# Nanobody variants against CG30392

The target is CG30392, a protein from Endopterygota, the insects that undergo complete metamorphosis. The sequence used here may be a single domain of it, and the binder is a 121-residue nanobody (VHH).

Target sequence: MSSDPVATNECFDIEKLAAFYDNALVEDDDVRIDDYLESYEEVMKFFLLMGSVFKFVSSDVRTKMNILYEFRKHDQVEEQKHFDTIKTMLLYEKGAGLLVQKGYVSGSRTLLRLHRGLGI

Starting nanobody: DVQLQESGGGSVQAGGSLTLSCTASGLNVPVPTMGWYRQAPGKERELIATIDLYLKITYKDSVQGRFIITRDNTGDNTKSTVTLQMNRLKPEDTAVYYCNTERLVDNEQTWGQGTRVTVSS

Computed backbone of the complex, before any changes:
């Protein structure tokens, strides 16, 4: 699992993200990306009820959800399952070297940012 | 809405080089595929290069080896810039070049205003 002295002095690190998901995968903790997106659609309904205070949060959340929707659609068009679950997404992006590729829009990083944006 | 800002066109002698740039921004970013099309007078608009979210690149055969497309994403994935380096330009490359984005979820396309490239013999 994650190396101990890393946690308190560093903000975000791709290797720490990978280690976090590796540890989660020891258990039966995987989540389908479609189900994850569905839960955020319910959260978006809540933001609609809260009014203008959550306008910027709603816009930011929708943008990040749309990144994941585009990857899911790309999988369907190409008949691939890279972005089927959180686990398959991370393993694909890590194994393909995409997490460190300049210019690549990472689904794993997008999901992490979405999660942190809501404080969950 | 997605907004596209193009730059880099102009006139050049045959054998010369030009670099086109296109920045996509707005609330509808990210876009899964960005690309360049061109349209010569009296001809159909044609696709010349694309780059997708995986950074997979496709070129039209007539520009393969001469044109180089690259993509860089900034602004928390709300802004994406594609660059087309055009080398060894020929008079046949004279056209208006258009930047394009396409969202796969709804097949919506957004087009730039076009950038004229003129290659003199």
């Amino acid at each position: 699992m994650s190396s101990d002295p890393v946690a308190t002095n560093e903000c975000f690190d791709i290797e720490k993200l990978a280690a976090f998901y590796d540890n989660a995968l020891v258990e039966d903790d995987d989540v389908r990306i479609d189900d994850y997106l569905e839960s955020y659609e319910e959260v978006m309904k809540f933001f609609l009820l809260m009014g203008s205070v959550f306008k910027f949060v709603s816009s930011d959340v929708r943008t990040k959800m749309n990144i994941l929707y585009e990857f899911r659609k790309h999988d369907q068009v190409e008949e691939q399952k890279h972005f089927d679950t959180i686990k398959t997404m991370l393993l694909y992006e890590k194994g393909a070297g995409l997490l460190v590729q300049k210019g690549y829009v990472s689904g794993s990083r997008t999901l992490l940012r979405l999660h942190r944006g809501l404080g969950i | 809405d997605v907004q596209l800002q193009e730059s880099g066109g102009g006139s050049v002698q045959a054998g010369g080089s030009l670099t086109l740039s296109c920045t996509a921004s707005g609330l509808n970013v990210p876009v899964p595929t960005m690309g360049w099309y061109r349209q010569a007078p009296g001809k159909e608009r044609e696709l010349i290069a694309t780059i997708d979210l995986y950074l997979k690149i496709t070129y039209k055969d007539s520009v393969q080896g001469r044109f180089i497309i690259t993509r860089d994403n900034t602004g928390d994935n709300t802004k994406s810039t594609v660059t087309l380096q055009m080398n060894r330009l020929k008079p046949e490359d004279t056209a208006v070049y258009y930047c394009n984005t396409e969202r796969l979820v709804d097949n919506e396309q957004t087009w730039g205003q076009g950038t004229r490239v003129t290659v003199s013999s």

The site on the target combines a helical stretch from T63 to E78, the loop residues Q80, H82 and F83, the helical residues Y92 and L98, and a loop from Q101 to V105. Numbering is sequential along each chain and follows no antibody scheme.

All structures here are predicted, and every statement about binding is computed from them, not measured. Each mutant is built on and compared with the parent sequence, meaning the best design so far. Swaps are always in the nanobody. The starting nanobody has no reliably modelled position on the target.

1. L55D puts a short, negatively charged side chain in CDR2, replacing a leucine with no assignable contacts. Predicted binding is weaker, and the swap is dropped. The mutant cannot be placed reliably either, so no particular interaction explains the decline.

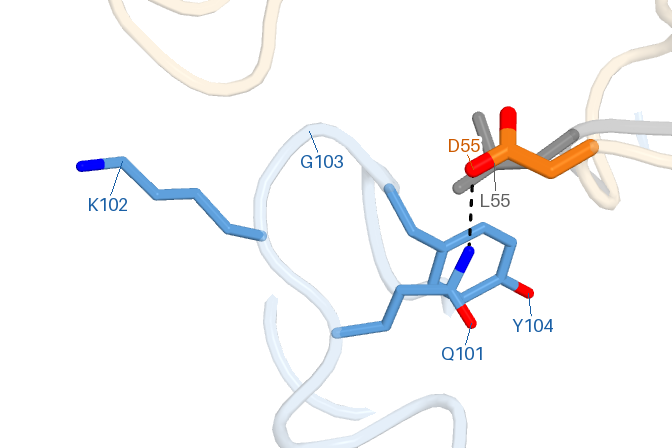
L55D near target Q101, K102, G103 and Y104, with the old side chain in gray, the new one in orange and target residues in blue, as in all close-ups. The close-ups each come from a single predicted structure, whose polar contacts are dashed; the text counts only contacts that most of the models share.

2. L55G removes the same leucine's side chain altogether. This is computed to be unfavorable, and L55 stays. The pose is still uncertain. Both aspartate and glycine give up hydrophobic surface, which may be a cost at this position, though there are no contacts to confirm it.

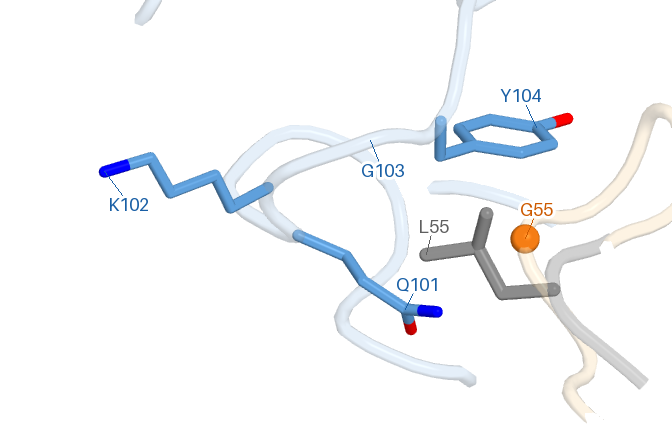
L55G near target Q101, K102, G103 and Y104.

3. L27Y/L53W/L104R replaces a leucine in each CDR, bringing aromatic rings to CDR1 and CDR2 and a long cation to CDR3. None of these leucines has a known partner on the target. The set is predicted to be deleterious and is discarded. No dependable pose emerges, and the effects of the three larger side chains cannot be separated.

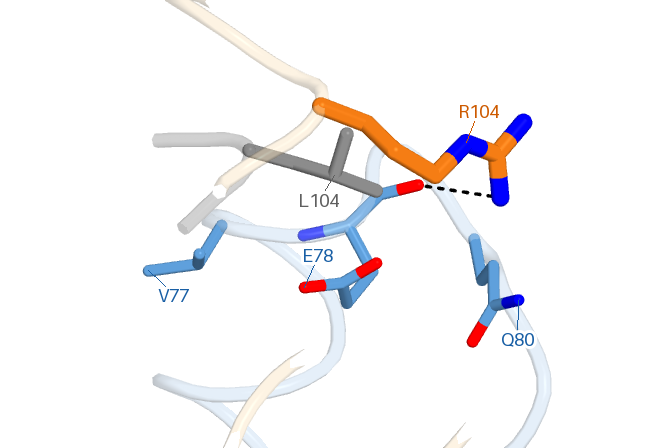
L104R with target V77, E78 and Q80, the parent nanobody superimposed on the mutant's pose.

4. P30T/R103E/V105L relaxes a proline in CDR1, reverses a charge in CDR3 and enlarges a nearby valine, all at positions without established contacts. The mutant is predicted to destabilize the complex, so the parent sequence stands. Its placement is too uncertain to suggest a cause.

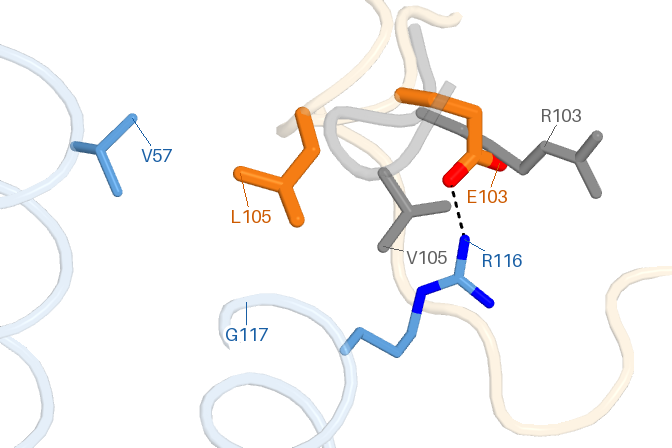
V105L and R103E with target V57, R116 and G117, the parent nanobody superimposed on the mutant's pose.

5. P30K/L53G/L104W adds a positive charge to CDR1, strips a side chain from CDR2 and puts a bulky indole in CDR3. The old residues have no defined partners. Binding is predicted to weaken, and the swaps are not kept. The nanobody remains unplaced, leaving the loss unexplained.

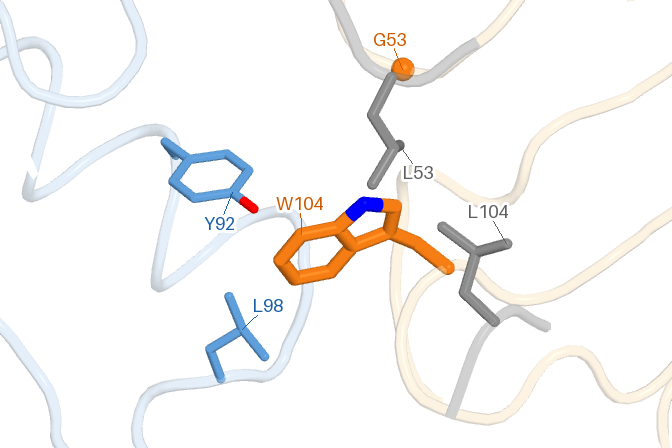
L104W and L53G with target Y92 and L98, the parent nanobody superimposed on the mutant's pose.

6. L27N/D52I/Y54E makes a CDR1 position polar, while CDR2 loses one acid and gains another in place of an aromatic ring. What the old residues touch is unknown. The combination is computed to be unfavorable and is set aside. It gives no trustworthy interface from which to single out a swap.

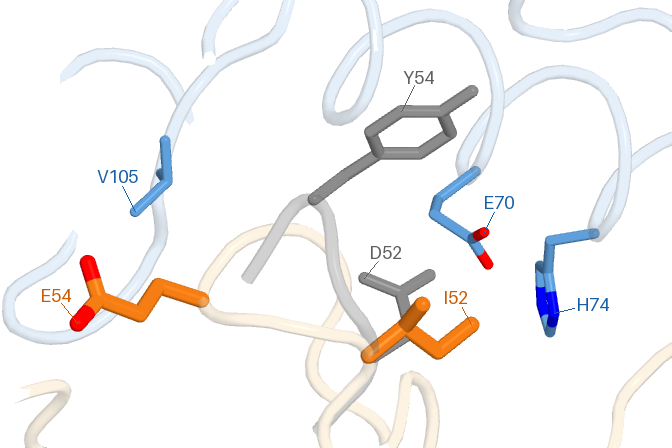
Y54E and D52I with target E70, H74 and V105, the parent nanobody superimposed on the mutant's pose.

7. L53D/L55Y/R103G exchanges two CDR2 leucines for an acid and an aromatic residue, and removes an arginine side chain from CDR3. None of the three has assignable contacts in the parent sequence. Predicted binding is weaker, and the mutant is dropped. Charge, size and flexibility all change at once, and there is no reliable pose to show which matters.

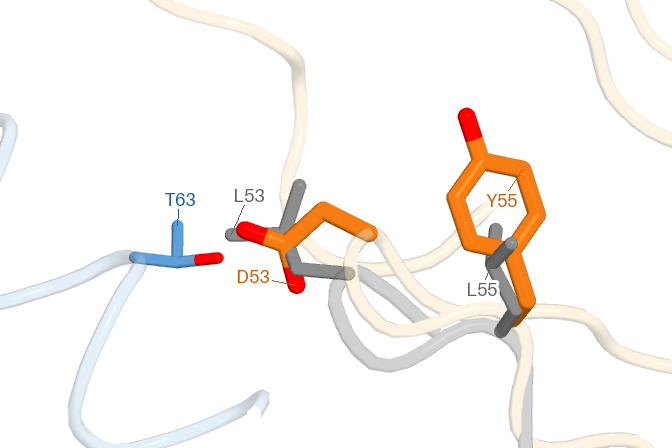
L55Y and L53D with target T63, the parent nanobody superimposed on the mutant's pose.

8. D52L replaces a CDR2 aspartate, whose partners are undefined, with a hydrophobic residue of similar size. The swap is predicted to be deleterious, and D52 is retained. The pose stays unresolved, but this single change hints that the polar side chain is useful.

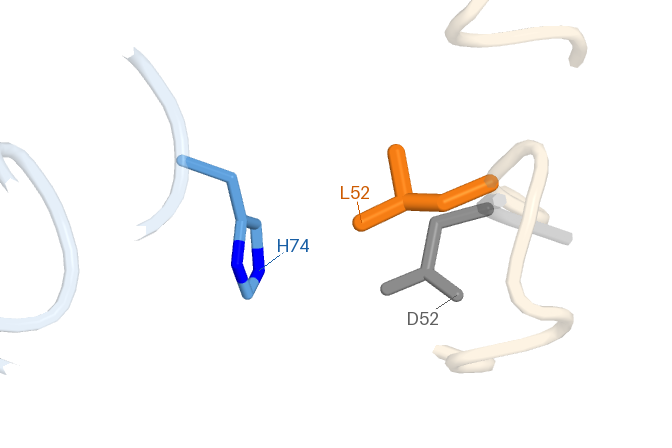
D52L near target H74.

9. L104A cuts a CDR3 leucine, also without defined partners, back to a methyl group. Predicted binding is much stronger, and this mutant becomes the parent sequence. The nanobody now has a credible pose, in which A104 makes a backbone hydrogen bond to target E70 and rests against target K73 and H74. The small side chain probably lets the CDR3 main chain approach the helix more closely than leucine allows. The unfavorable mutants carrying arginine or tryptophan here fit that reading, although they include other swaps.

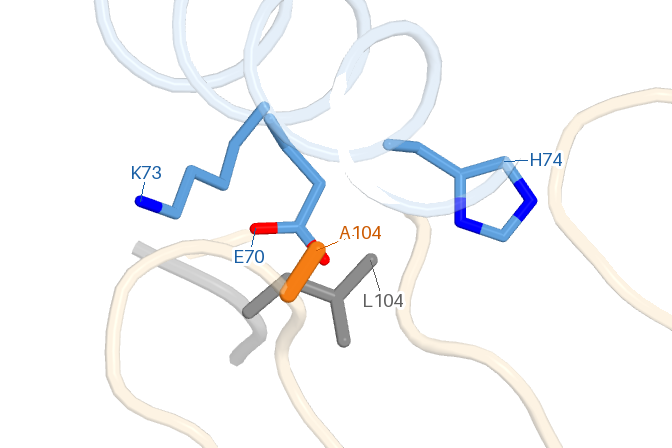
L104A with target E70, K73 and H74.

10. V105Y puts a large aromatic residue next to A104. In the parent sequence, this valine lies against target Y69 and K73 and makes its own backbone hydrogen bond to target E70. The swap is predicted to destabilize the complex greatly and is not carried forward. Y105 only grazes target E70 and K73, and the hydrogen bond is gone. The ring is probably too large to fit while the main chain stays close to the helix.

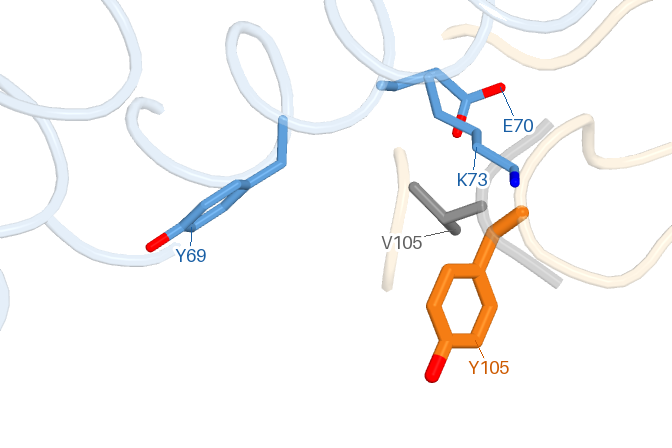
V105Y with target Y69, E70 and K73.

11. R103S/V105Y/N107G combines that tyrosine with smaller residues on either side in CDR3. R103 only brushes target E70, the nanobody's V105 holds the contacts just described, and N107 has no persistent partner. The set is computed to be strongly unfavorable and is discarded. None of the new residues keeps a stable contact with the target. V105Y alone is already costly, and trimming its neighbors does not rescue it.

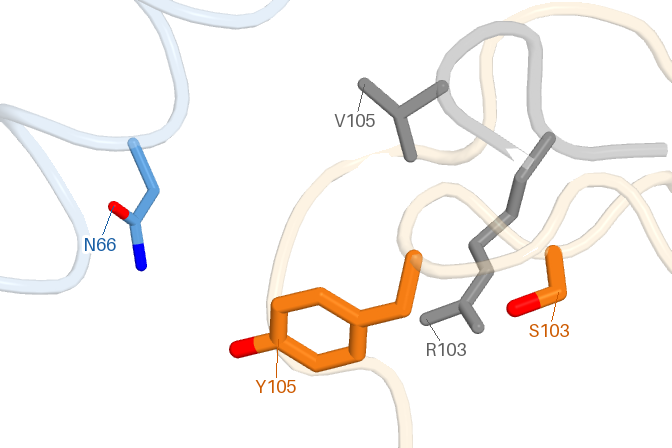
V105Y and R103S with target N66, the parent nanobody superimposed on the mutant's pose.

12. A104G removes the methyl group from the residue that sits against target K73 and H74 and bonds through its backbone to target E70. The change is predicted to be neutral, and the parent sequence keeps alanine. G104 makes only a glancing contact with target V77. The neighboring V105 loses its hydrogen bond to target E70 and its contact with target Y69. In CDR1, V29 gains a contact with target I67, and P30 takes over from V31 against target V105. These gains may offset the losses, and the result suggests that being small matters more at position 104 than the methyl group itself.

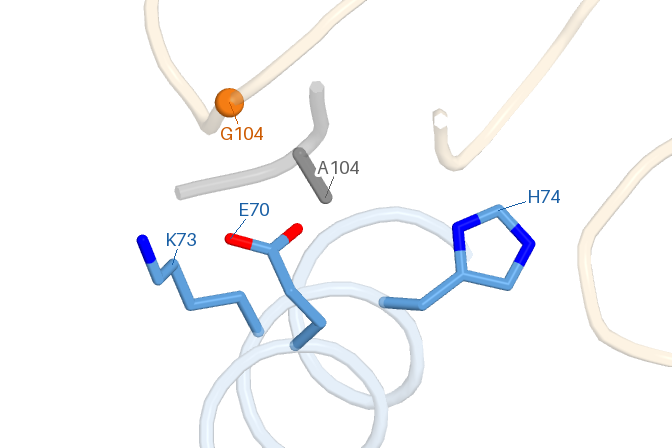
A104G with target E70, K73 and H74.

13. V29I/D52A/V105I enlarges two valines and removes a carboxylate. V29 in CDR1 touches target E70, D52 lies against target H74 and hydrogen bonds to it, and V105 in CDR3 contacts target Y69, E70 and K73. Predicted binding is far weaker, so the parent sequence is unchanged. The mutant no longer has a reliable pose. Loss of the bond to H74 and crowding along the helix are both plausible causes, but this mutant cannot distinguish them.

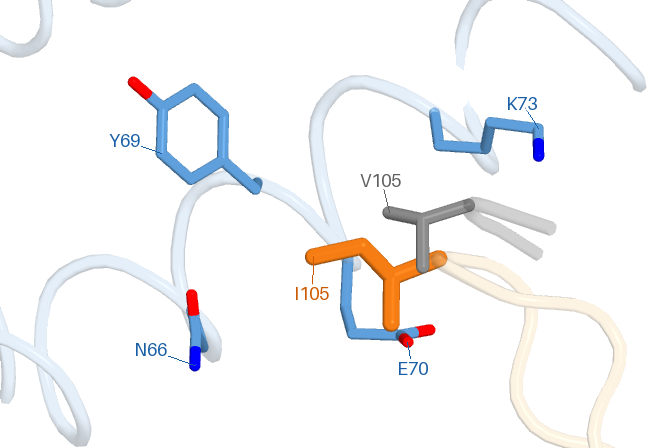
V105I with target N66, Y69, E70 and K73.

14. Y54S keeps a hydroxyl in CDR2 but removes the ring. The tyrosine nestles among target H74, E78, H82 and F83 and hydrogen bonds to target D75. The swap is predicted to be highly deleterious, and Y54 stays. With serine, the nanobody cannot be placed with confidence. Tyrosine appears to act as an anchor, filling the space between helix and loop while carrying its hydroxyl out to D75, and serine is too short for either role.

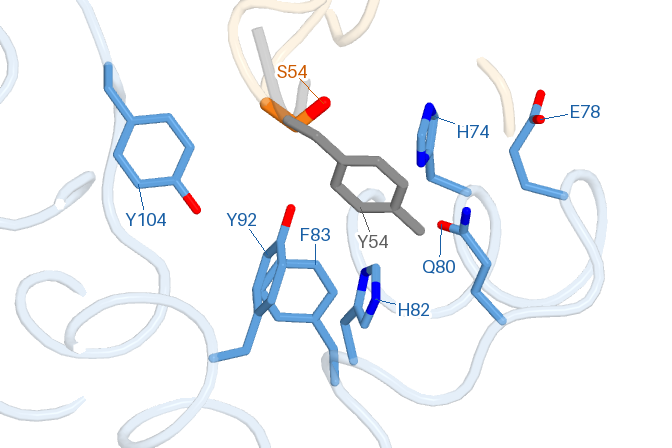
Y54S with target H74, E78, Q80, H82, F83, Y92 and Y104.

15. V29A/T33R/L55M shrinks one CDR1 residue, makes another a long cation and puts a more flexible hydrophobic chain in CDR2. V29 touches target E70, T33 just reaches target H74, and L55 rests on target L98, Q101 and Y104. The set is predicted to stabilize the complex and becomes the parent sequence. A29 now lies against target N66 and I67, R33 forms a salt bridge with target E78, and M55 keeps leucine's partners while adding target G103. Y54 also gains target Q80, and the nanobody's V105 trades packing against target K73 for packing against E70. The arginine may help by countering the charge of E78, which is close to the nanobody's acidic D52. Since the swaps arrive together, none can be credited alone.

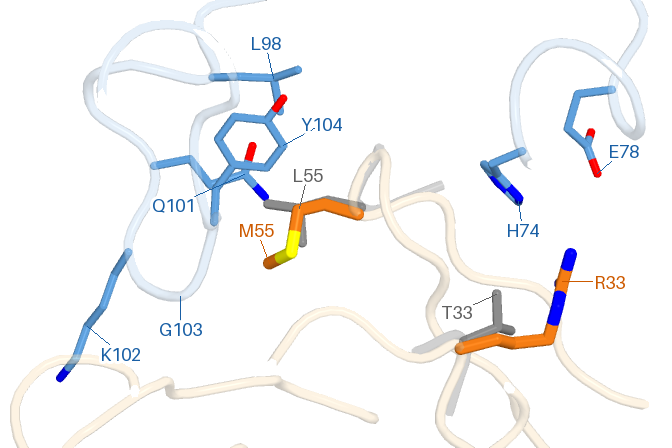
L55M and T33R with target H74, E78, L98, Q101, K102, G103 and Y104.

16. D52Y replaces the CDR2 aspartate with a large, uncharged ring. D52 touches and hydrogen bonds to target H74, but also sits near the like charge of target E78. The swap is computed to be very unfavorable and is rejected, and the mutant has no dependable pose. Any relief from charge repulsion seems to be outweighed by losing a compact partner for H74. This agrees with the weaker predicted binding of D52L and of the mutants containing D52I or D52A.

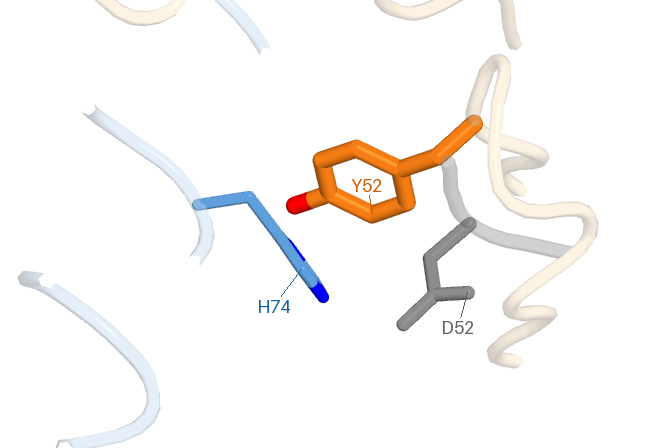
D52Y near target H74.

The best design overall is mutant 15, which carries V29A/T33R/L55M/L104A. Its predicted binding is much stronger than that of the starting nanobody, and its interface is modelled with moderate confidence.

Final nanobody: DVQLQESGGGSVQAGGSLTLSCTASGLNAPVPRMGWYRQAPGKERELIATIDLYMKITYKDSVQGRFIITRDNTGDNTKSTVTLQMNRLKPEDTAVYYCNTERAVDNEQTWGQGTRVTVSS

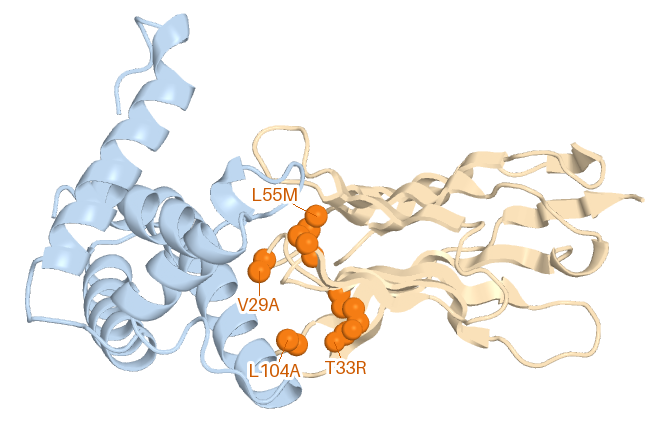
The final complex, with the target in pale blue, the nanobody in pale orange and the side chains that differ from the start as orange spheres.

On this target, the predictions favor a CDR3 that lies close against the helix, with backbone hydrogen bonds from positions 104 and 105 to target E70. That calls for a small residue at 104, alanine or glycine, and is best served by a compact valine at 105. In CDR2, they favor tyrosine at 54 to reach target D75 and fill the space by H82 and F83, and aspartate at 52 to pair with target H74. Beside these, L53 covers target E70, F71 and H74, and a hydrophobic residue at 55, methionine in the best design, meets target L98 and Y104.

Less directly supported are positive charges facing target E78, supplied by R33 and K56, and small nonpolar CDR1 residues at 29 to 31 over target I67. The predictions argue against bulk at 104 or 105, cutting back the ring at 54, aspartate or glycine at 55, and replacing D52 with a nonpolar or aromatic residue, even though it sits near another acid.